The starting design was an antibody Fv directed at a flavin reductase like domain-containing protein from Micromonospora, and it sat mainly against the target's loops. All structures and binding outcomes here were predicted in silico, not measured.

Target: MTQRHAPLKPLWVCTADLLNWPCENAKLELVADYEHDRRHLAVDLTALMRQATDDLTRLYSEPPDPAEMHIRFLGWLRSVRNV

Starting design: VH: QVQLVQSGAEVKKPGASVKVSCKASGYTFTDYAMHWVRQAPGQGLEWVGWIIIDENVAFYAQKFRGRVTMTRDTSISTAYMELSRLRSDDTAVYYCARNLKPGSDGGFAYWGRGTLVTVSS VL: QAVLTQPPSVSGAPGQRVTISCTGSSSNTGRRYHVHWYQQLPGTAPKLLIYGNNKRPSGVPDRFSGSKSGTSASLAITGLQAEDEADYYCQSDDYGYHATVFGGGTQLTVL

In silico complex, binder last:
Amino acid sequence: MTQRHAPLKPLWVCTADLLNWPCENAKLELVADYEHDRRHLAVDLTALMRQATDDLTRLYSEPPDPAEMHIRFLGWLRSVRNV
Amino acid sequence: QVQLVQSGAEVKKPGASVKVSCKASGYTFTDYAMHWVRQAPGQGLEWVGWIIIDENVAFYAQKFRGRVTMTRDTSISTAYMELSRLRSDDTAVYYCARNLKPGSDGGFAYWGRGTLVTVSS
Amino acid sequence: QAVLTQPPSVSGAPGQRVTISCTGSSSNTGRRYHVHWYQQLPGTAPKLLIYGNNKRPSGVPDRFSGSKSGTSASLAITGLQAEDEADYYCQSDDYGYHATVFGGGTQLTVL
Repeated sequence: MTQRHAPLKPLWVCTADLLNWPCENAKLELVADYEHDRRHLAVDLTALMRQATDDLTRLYSEPPDPAEMHIRFLGWLRSVRNV
Repeated sequence: QVQLVQSGAEVKKPGASVKVSCKASGYTFTDYAMHWVRQAPGQGLEWVGWIIIDENVAFYAQKFRGRVTMTRDTSISTAYMELSRLRSDDTAVYYCARNLKPGSDGGFAYWGRGTLVTVSS
Repeated sequence: QAVLTQPPSVSGAPGQRVTISCTGSSSNTGRRYHVHWYQQLPGTAPKLLIYGNNKRPSGVPDRFSGSKSGTSASLAITGLQAEDEADYYCQSDDYGYHATVFGGGTQLTVL
């Protein structure tokens, strides 16, 4: 059985490799999970980005940079267009 | 008033494990993180890691990953740090410390008195 | 992992001003860093002196002040007193790695 690359909340690091989620392996899993529903991938990642922003704001007394969070959660979706 | 009361000194042989406790009082235990910091004799402060008490989620300095476990028991307001596969260079005073502000923000405003762990062959 | 560099020692005479530097070589790009300062007297736990770069907790005299510019932070002590003789540590939060790190420490001697 392959360990899933899931977010460890409220830190939003990967449970498997401790890199910031989504890590590269998490991105591969997400693409596979949404193979036939790519529009919902962006919607779901937007919701997760909002949850991560809320969690990190509570932890650190300052919100994370919105541009950095957008790049982290959504920016990689352009590179997945032919999968 | 905030107090952090740590367990007593420990003497261990190389290869053993140690579990240090930190009992908190004077505040809502689940509202704050708990950090662990060590100091070898004659050396500086070294951050070991922290635990988010409410969520029971810990994060460790890279140097200690695979050897340290941080836990807590909210029913007795106590945090724990366990360090395994002890080496002589793990000899240090181990402190628990709490952030000034809720969550993990701010400096460490409250410190335990420290627990001396001695590892000798 | 981030490294915070402090001078190993500084000295000053009573009544003088001293500064202790804390220079980071952090790999955390674009993240805001908060620097905290601690005083440690022999045989005791550290005491929080400055947090959030330049804020003093209640009970810390205003002759202690902190500042930060770029990757450098500084603790200033004016009106130096004999009881200020201690070790001083800077600490920097690293939000990108959910971690924090201490500087190597500075021994302050009051001549």

Numbering is sequential along each chain, and binder residues are marked heavy or light. Heavy W50, I52, V57 and F59 covered a nonpolar patch around target P10, L11 and L59. Heavy S104 and D105 hydrogen-bonded to target L59 and S61, light H98 reached target L11 and Y60, and light R32 formed a salt bridge with target E62.

The binder bearing heavy K to R at position 101, heavy G to I at 103 and light H to R at 34 was predicted to engage the target far less tightly than the starting design. The original residues made little or no contact, and the mutant could not be placed reliably, leaving the cause unclear.

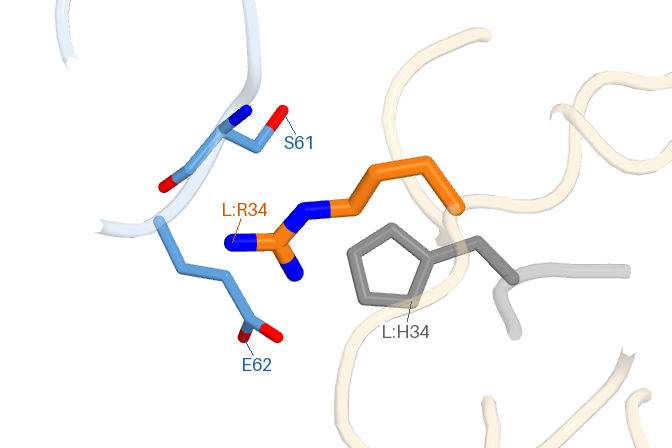
Light H to R at position 34, with the old side chain gray, the new one orange, and target S61 and E62 blue. Here and below, any dashes link polar atoms that lie close in one sampled model; only those that persist from model to model count as bonds in the text.

When light R to K at position 32, H to K at 34 and D to Y at 93 were modeled, the complex was stabilized. The salt bridge to target E62 passed from light position 32 to 34. Light Y93 packed against and hydrogen-bonded to target Y60, where the aspartate had made no lasting contact. A ring with a hydroxyl plausibly suited another tyrosine, although no mutation was tested alone. This mutant became the current lead.

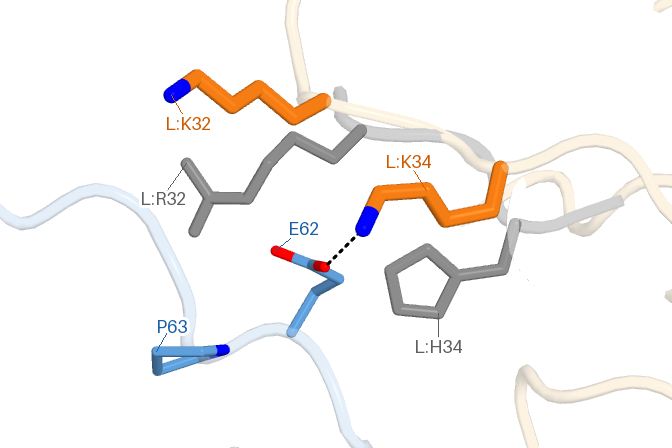
Light R to K at position 32 and H to K at 34, near target E62 and P63.

For the mutant with heavy I to M at position 52, heavy D to F at 105, light G to N at 30 and light Y to W at 95, predicted affinity sank far below the current lead's. No dependable structure emerged. Phenylalanine could not supply the side-chain hydrogen bonds that heavy D105 made around target S61, which may have contributed.

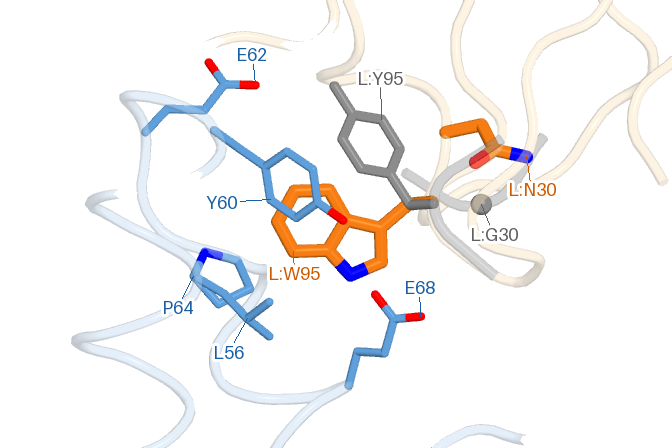
Light Y to W at position 95 and G to N at 30, with target Y60, E62 and E68.

With heavy K to G at position 101, P to K at 102 and S to A at 104 introduced, computed affinity rose, and all three were carried forward. Heavy A104 kept the backbone hydrogen bond to target L59 and added packing against Y60, suggesting that a methyl group suited the neighboring ring. The other two made little or no contact but may have altered the loop's flexibility.

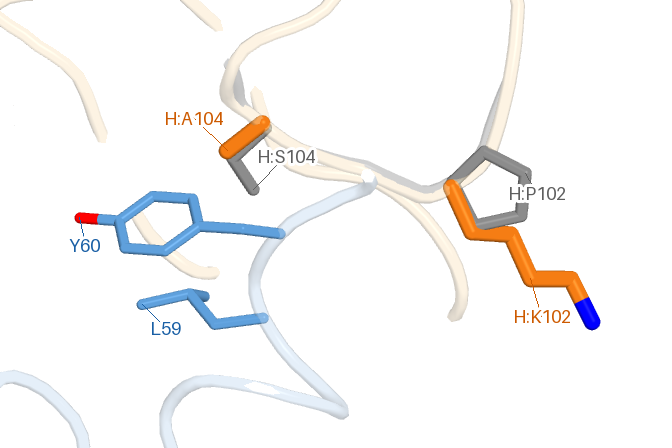
Heavy S to A at position 104 and P to K at 102, beside target L59 and Y60.

The binder bearing heavy V to N at position 57, light Y to F at 93 and light H to F at 98 was expected to hold the target far less tightly than the current lead. Its placement was uncertain. Light Y93 and H98 had both hydrogen-bonded to target Y60, and phenylalanine offered a ring without the necessary polar atoms.

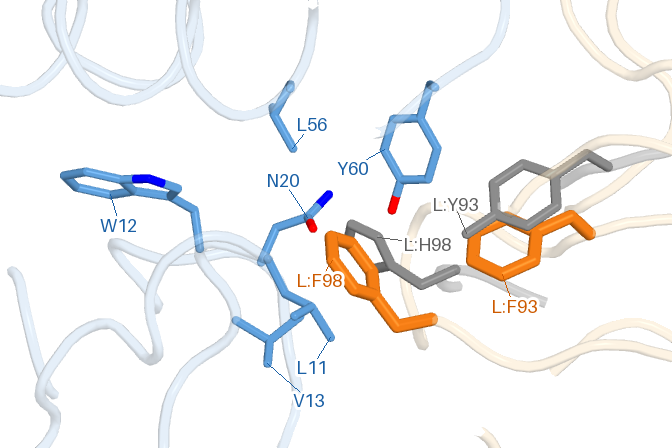
Light H to F at position 98 and Y to F at 93, with target L11, N20 and Y60.

When heavy I to N at position 52, heavy G to I at 103 and light R to K at 31 were modeled, the complex was strongly destabilized and had no trustworthy arrangement. Heavy I52 had rested on target P10 and L59, a nonpolar surface probably ill suited to asparagine.

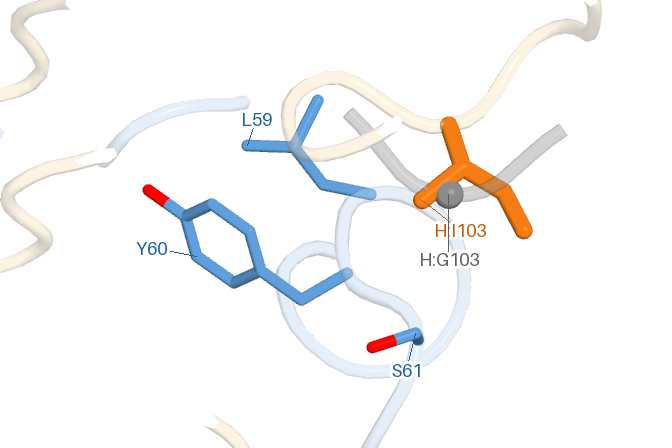
Heavy G to I at position 103, beside target L59, Y60 and S61.

For the mutant combining heavy G to Y at position 103 with light R to M at 31, K to R at 34 and Y to K at 95, predicted affinity dropped far below the current lead's. Heavy Y103 reached target R58 and L59, and light R34 formed a salt bridge with target E62. However, target Y60 lost its packing with light position 95 and heavy D105 and its hydrogen bond to light Y93, which perhaps outweighed those gains.

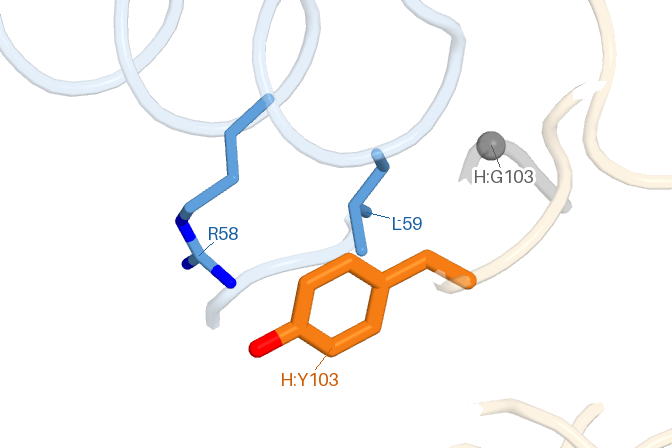
Heavy G to Y at position 103 near target R58 and L59, with the old binder laid onto the new pose.

With light R to F at position 31, Y to A at 95 and H to L at 98 introduced, computed affinity fell sharply. Leucine preserved the packing against target L11 and V13 but not the histidine's hydrogen bonds to N20 and Y60. Light positions 93 and 95 also let go of target Y60, and a new contact from light Y97 apparently did not compensate.

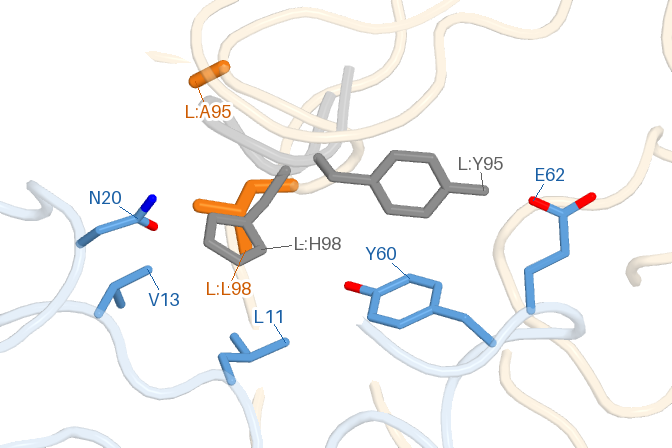
Light H to L at position 98 and Y to A at 95, with target L11, V13, N20 and Y60.

The binder bearing heavy W to V at position 50, heavy V to L at 57 and light G to L at 96 was predicted to bind far more weakly than the current lead. It had no reliable pose. The broad ring of heavy W50 had spanned target L11 and L59, which valine was probably too small to do.

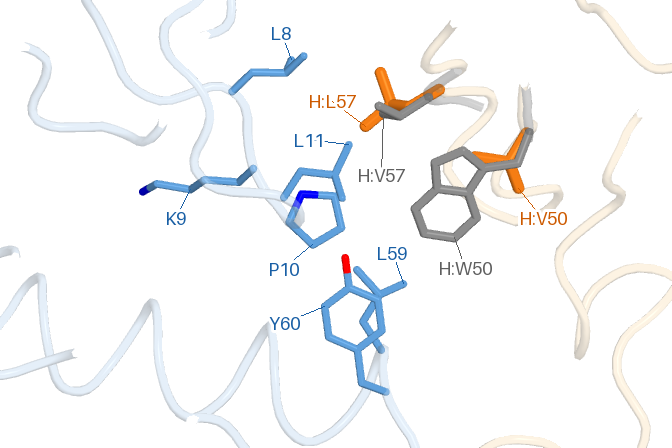
Heavy W to V at position 50 and V to L at 57, laid onto the earlier pose near target L8, L11 and L59.

When heavy E to I at position 55, heavy V to I at 57 and light K to R at 34 were modeled, the complex was greatly destabilized. The original residues had lain against target P10, L8 and E62, respectively, but without a credible new structure the contacts did not explain the loss.

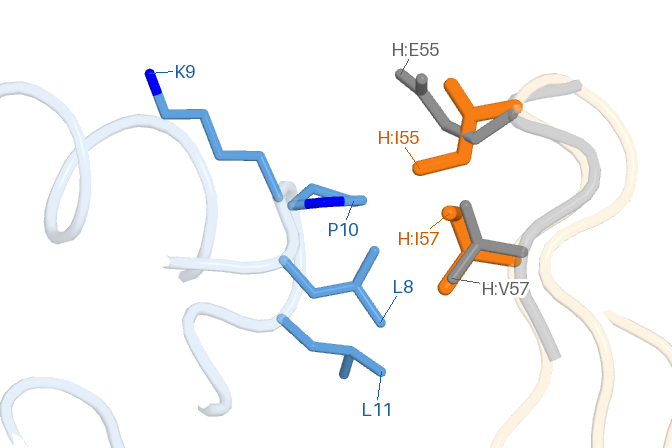
Heavy V to I at position 57 and E to I at 55, laid onto the earlier pose near target L8 and P10.

For the mutant with heavy A to I at position 33, heavy G to P at 107, light G to S at 96 and light T to A at 100, predicted affinity rose above the current lead's. Heavy I33 newly grazed target L59, light S96 stayed marginally in touch with target N20, and the other two made no steady contact. Elsewhere, light H98 gained packing against target Y60 while heavy V57 left target L8, so the benefit may have been indirect. All four mutations were kept.

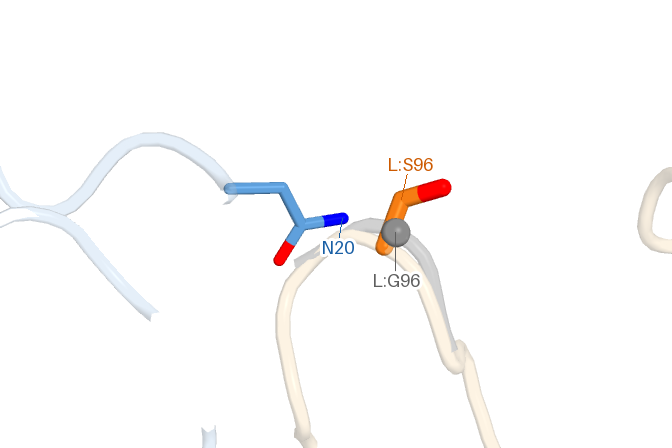
Light G to S at position 96, beside target N20.

With the reversions heavy A to S at position 104, light K to R at 32 and light Y to D at 93 introduced, computed affinity fell steeply. Heavy S104 gained contact with target L59 and light R32 with target P64, but heavy position 104 and light position 93 both lost target Y60, again suggesting that enclosing this ring mattered.

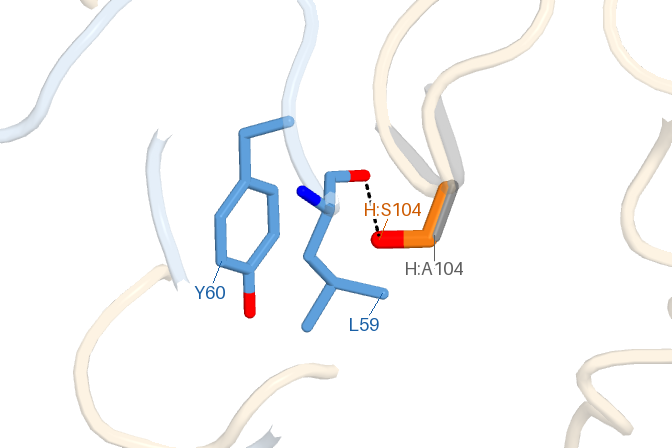
Heavy A to S at position 104, beside target L59 and Y60.

The binder bearing heavy K to I at position 102, heavy D to P at 105, light K to V at 32 and light H to T at 98 was expected to engage far less tightly than the current lead. Its position was unresolved. Heavy D105 and light H98 had supplied hydrogen bonds along target Y60 to E62, which proline and the shorter threonine were unlikely to reproduce.

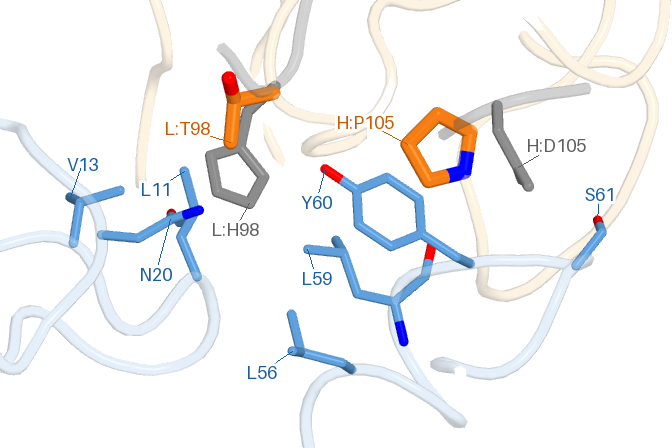
Light H to T at position 98 and heavy D to P at 105, laid onto the earlier pose near target N20, Y60 and S61.

When heavy G to D at position 103, light K to R at 34 and light Y to D at 93 were modeled, the stability of the complex was essentially unaffected, and the current lead was retained. Light position 93 again lost target Y60, but heavy D103 now packed against target Y60 and S61, and light R34 formed a salt bridge with target E62. These gains may have offset the missing tyrosine.

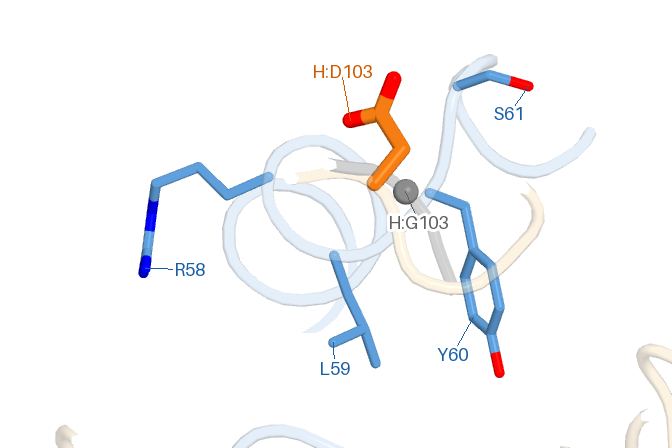
Heavy G to D at position 103, beside target L59, Y60 and S61.

For the mutant combining heavy G to V at position 103, A to V at 104 and D to G at 105 with light Y to R at 95, predicted affinity sank far below the current lead's. Heavy V104 packed against target L59 and Y60, and light R95 paired with target E62. Glycine, however, abandoned every contact of heavy D105, and light Y93 lost its hydrogen bond, plausibly the greater costs.

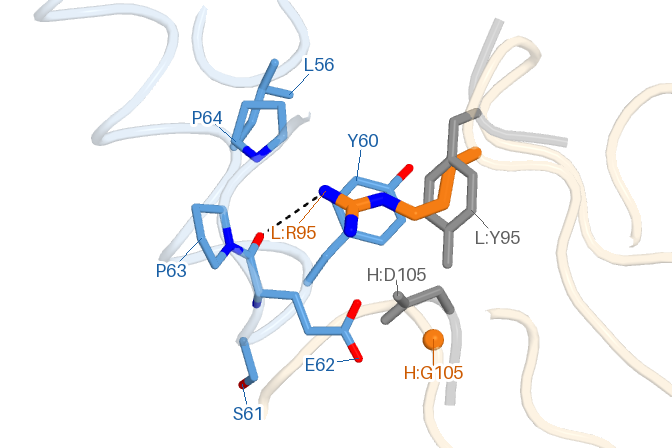
Light Y to R at position 95 and heavy D to G at 105, with target Y60, S61 and E62.

With heavy I to V at position 52, light T to L at 29 and light Y to G at 93 introduced, computed affinity fell markedly. The shorter heavy V52 lost target P10 and only brushed L59, while light L29 lost a faint contact with target E68. Light positions 93 and 95 both released target Y60, this time with no replacement.

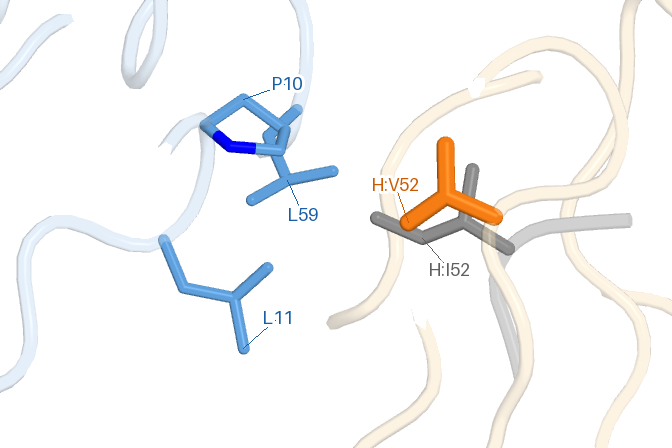
Heavy I to V at position 52, beside target P10, L11 and L59.

The binder bearing heavy A to R at position 104, light T to S at 29 and light R to K at 31 was predicted to engage far less tightly than the current lead. Heavy R104 added a hydrogen bond to target Y60, but light K31 lost the arginine's hold on target P64 and the E62 backbone. Other contacts with target E62 also disappeared, perhaps because the bulky heavy R104 shifted that loop.

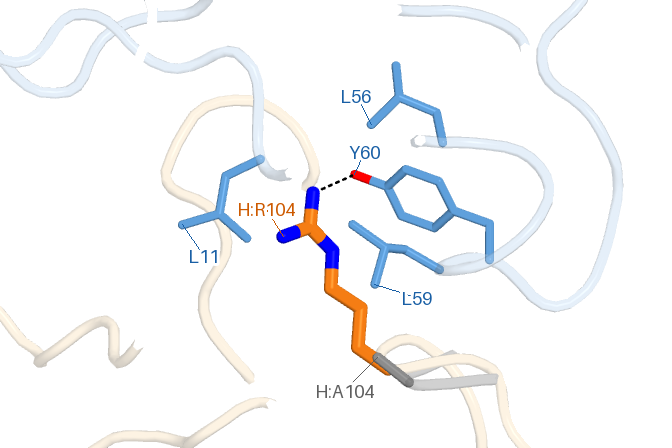
Heavy A to R at position 104, with target L11, L56, L59 and Y60.

The best design was therefore the lead that had acquired heavy I33 and P107 and light S96 and A100, on top of heavy G101, K102 and A104 and light K32, K34 and Y93. Its interface was modeled with confidence, and its predicted binding far exceeded that of the start.

Final design: VH: QVQLVQSGAEVKKPGASVKVSCKASGYTFTDYIMHWVRQAPGQGLEWVGWIIIDENVAFYAQKFRGRVTMTRDTSISTAYMELSRLRSDDTAVYYCARNLGKGADGPFAYWGRGTLVTVSS VL: QAVLTQPPSVSGAPGQRVTISCTGSSSNTGRKYKVHWYQQLPGTAPKLLIYGNNKRPSGVPDRFSGSKSGTSASLAITGLQAEDEADYYCQSYDYSYHAAVFGGGTQLTVL

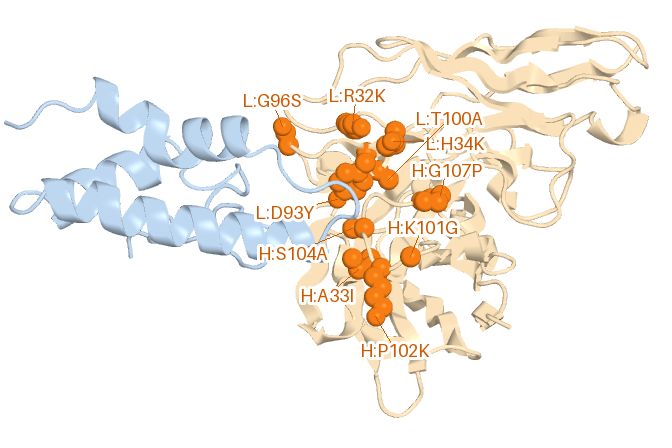
The final complex, with the target pale blue, the binder pale orange and side chains that differ from the start as orange spheres.

Overall, the predictions favored a binder that covered target P10, L11, V13 and L59 with large nonpolar side chains, here heavy W50, I52 and F59, and that surrounded target Y60. The latter was served by the small heavy A104 and by rings at light Y93, Y95 and H98, with Y93 and H98 also supplying hydrogen bonds. Target S61 and E62 suited a hydrogen-bond acceptor at heavy 105 and positive side chains at light 31 and 34.

The predictions disfavored mutants that shrank heavy W50 or I52, replaced heavy D105 or light H98, put bulky residues at heavy 103 or 104, or uncovered target Y60 without compensation, and a new salt bridge did not by itself rescue such losses. Because mutations always came in groups, each of these preferences remained an inference.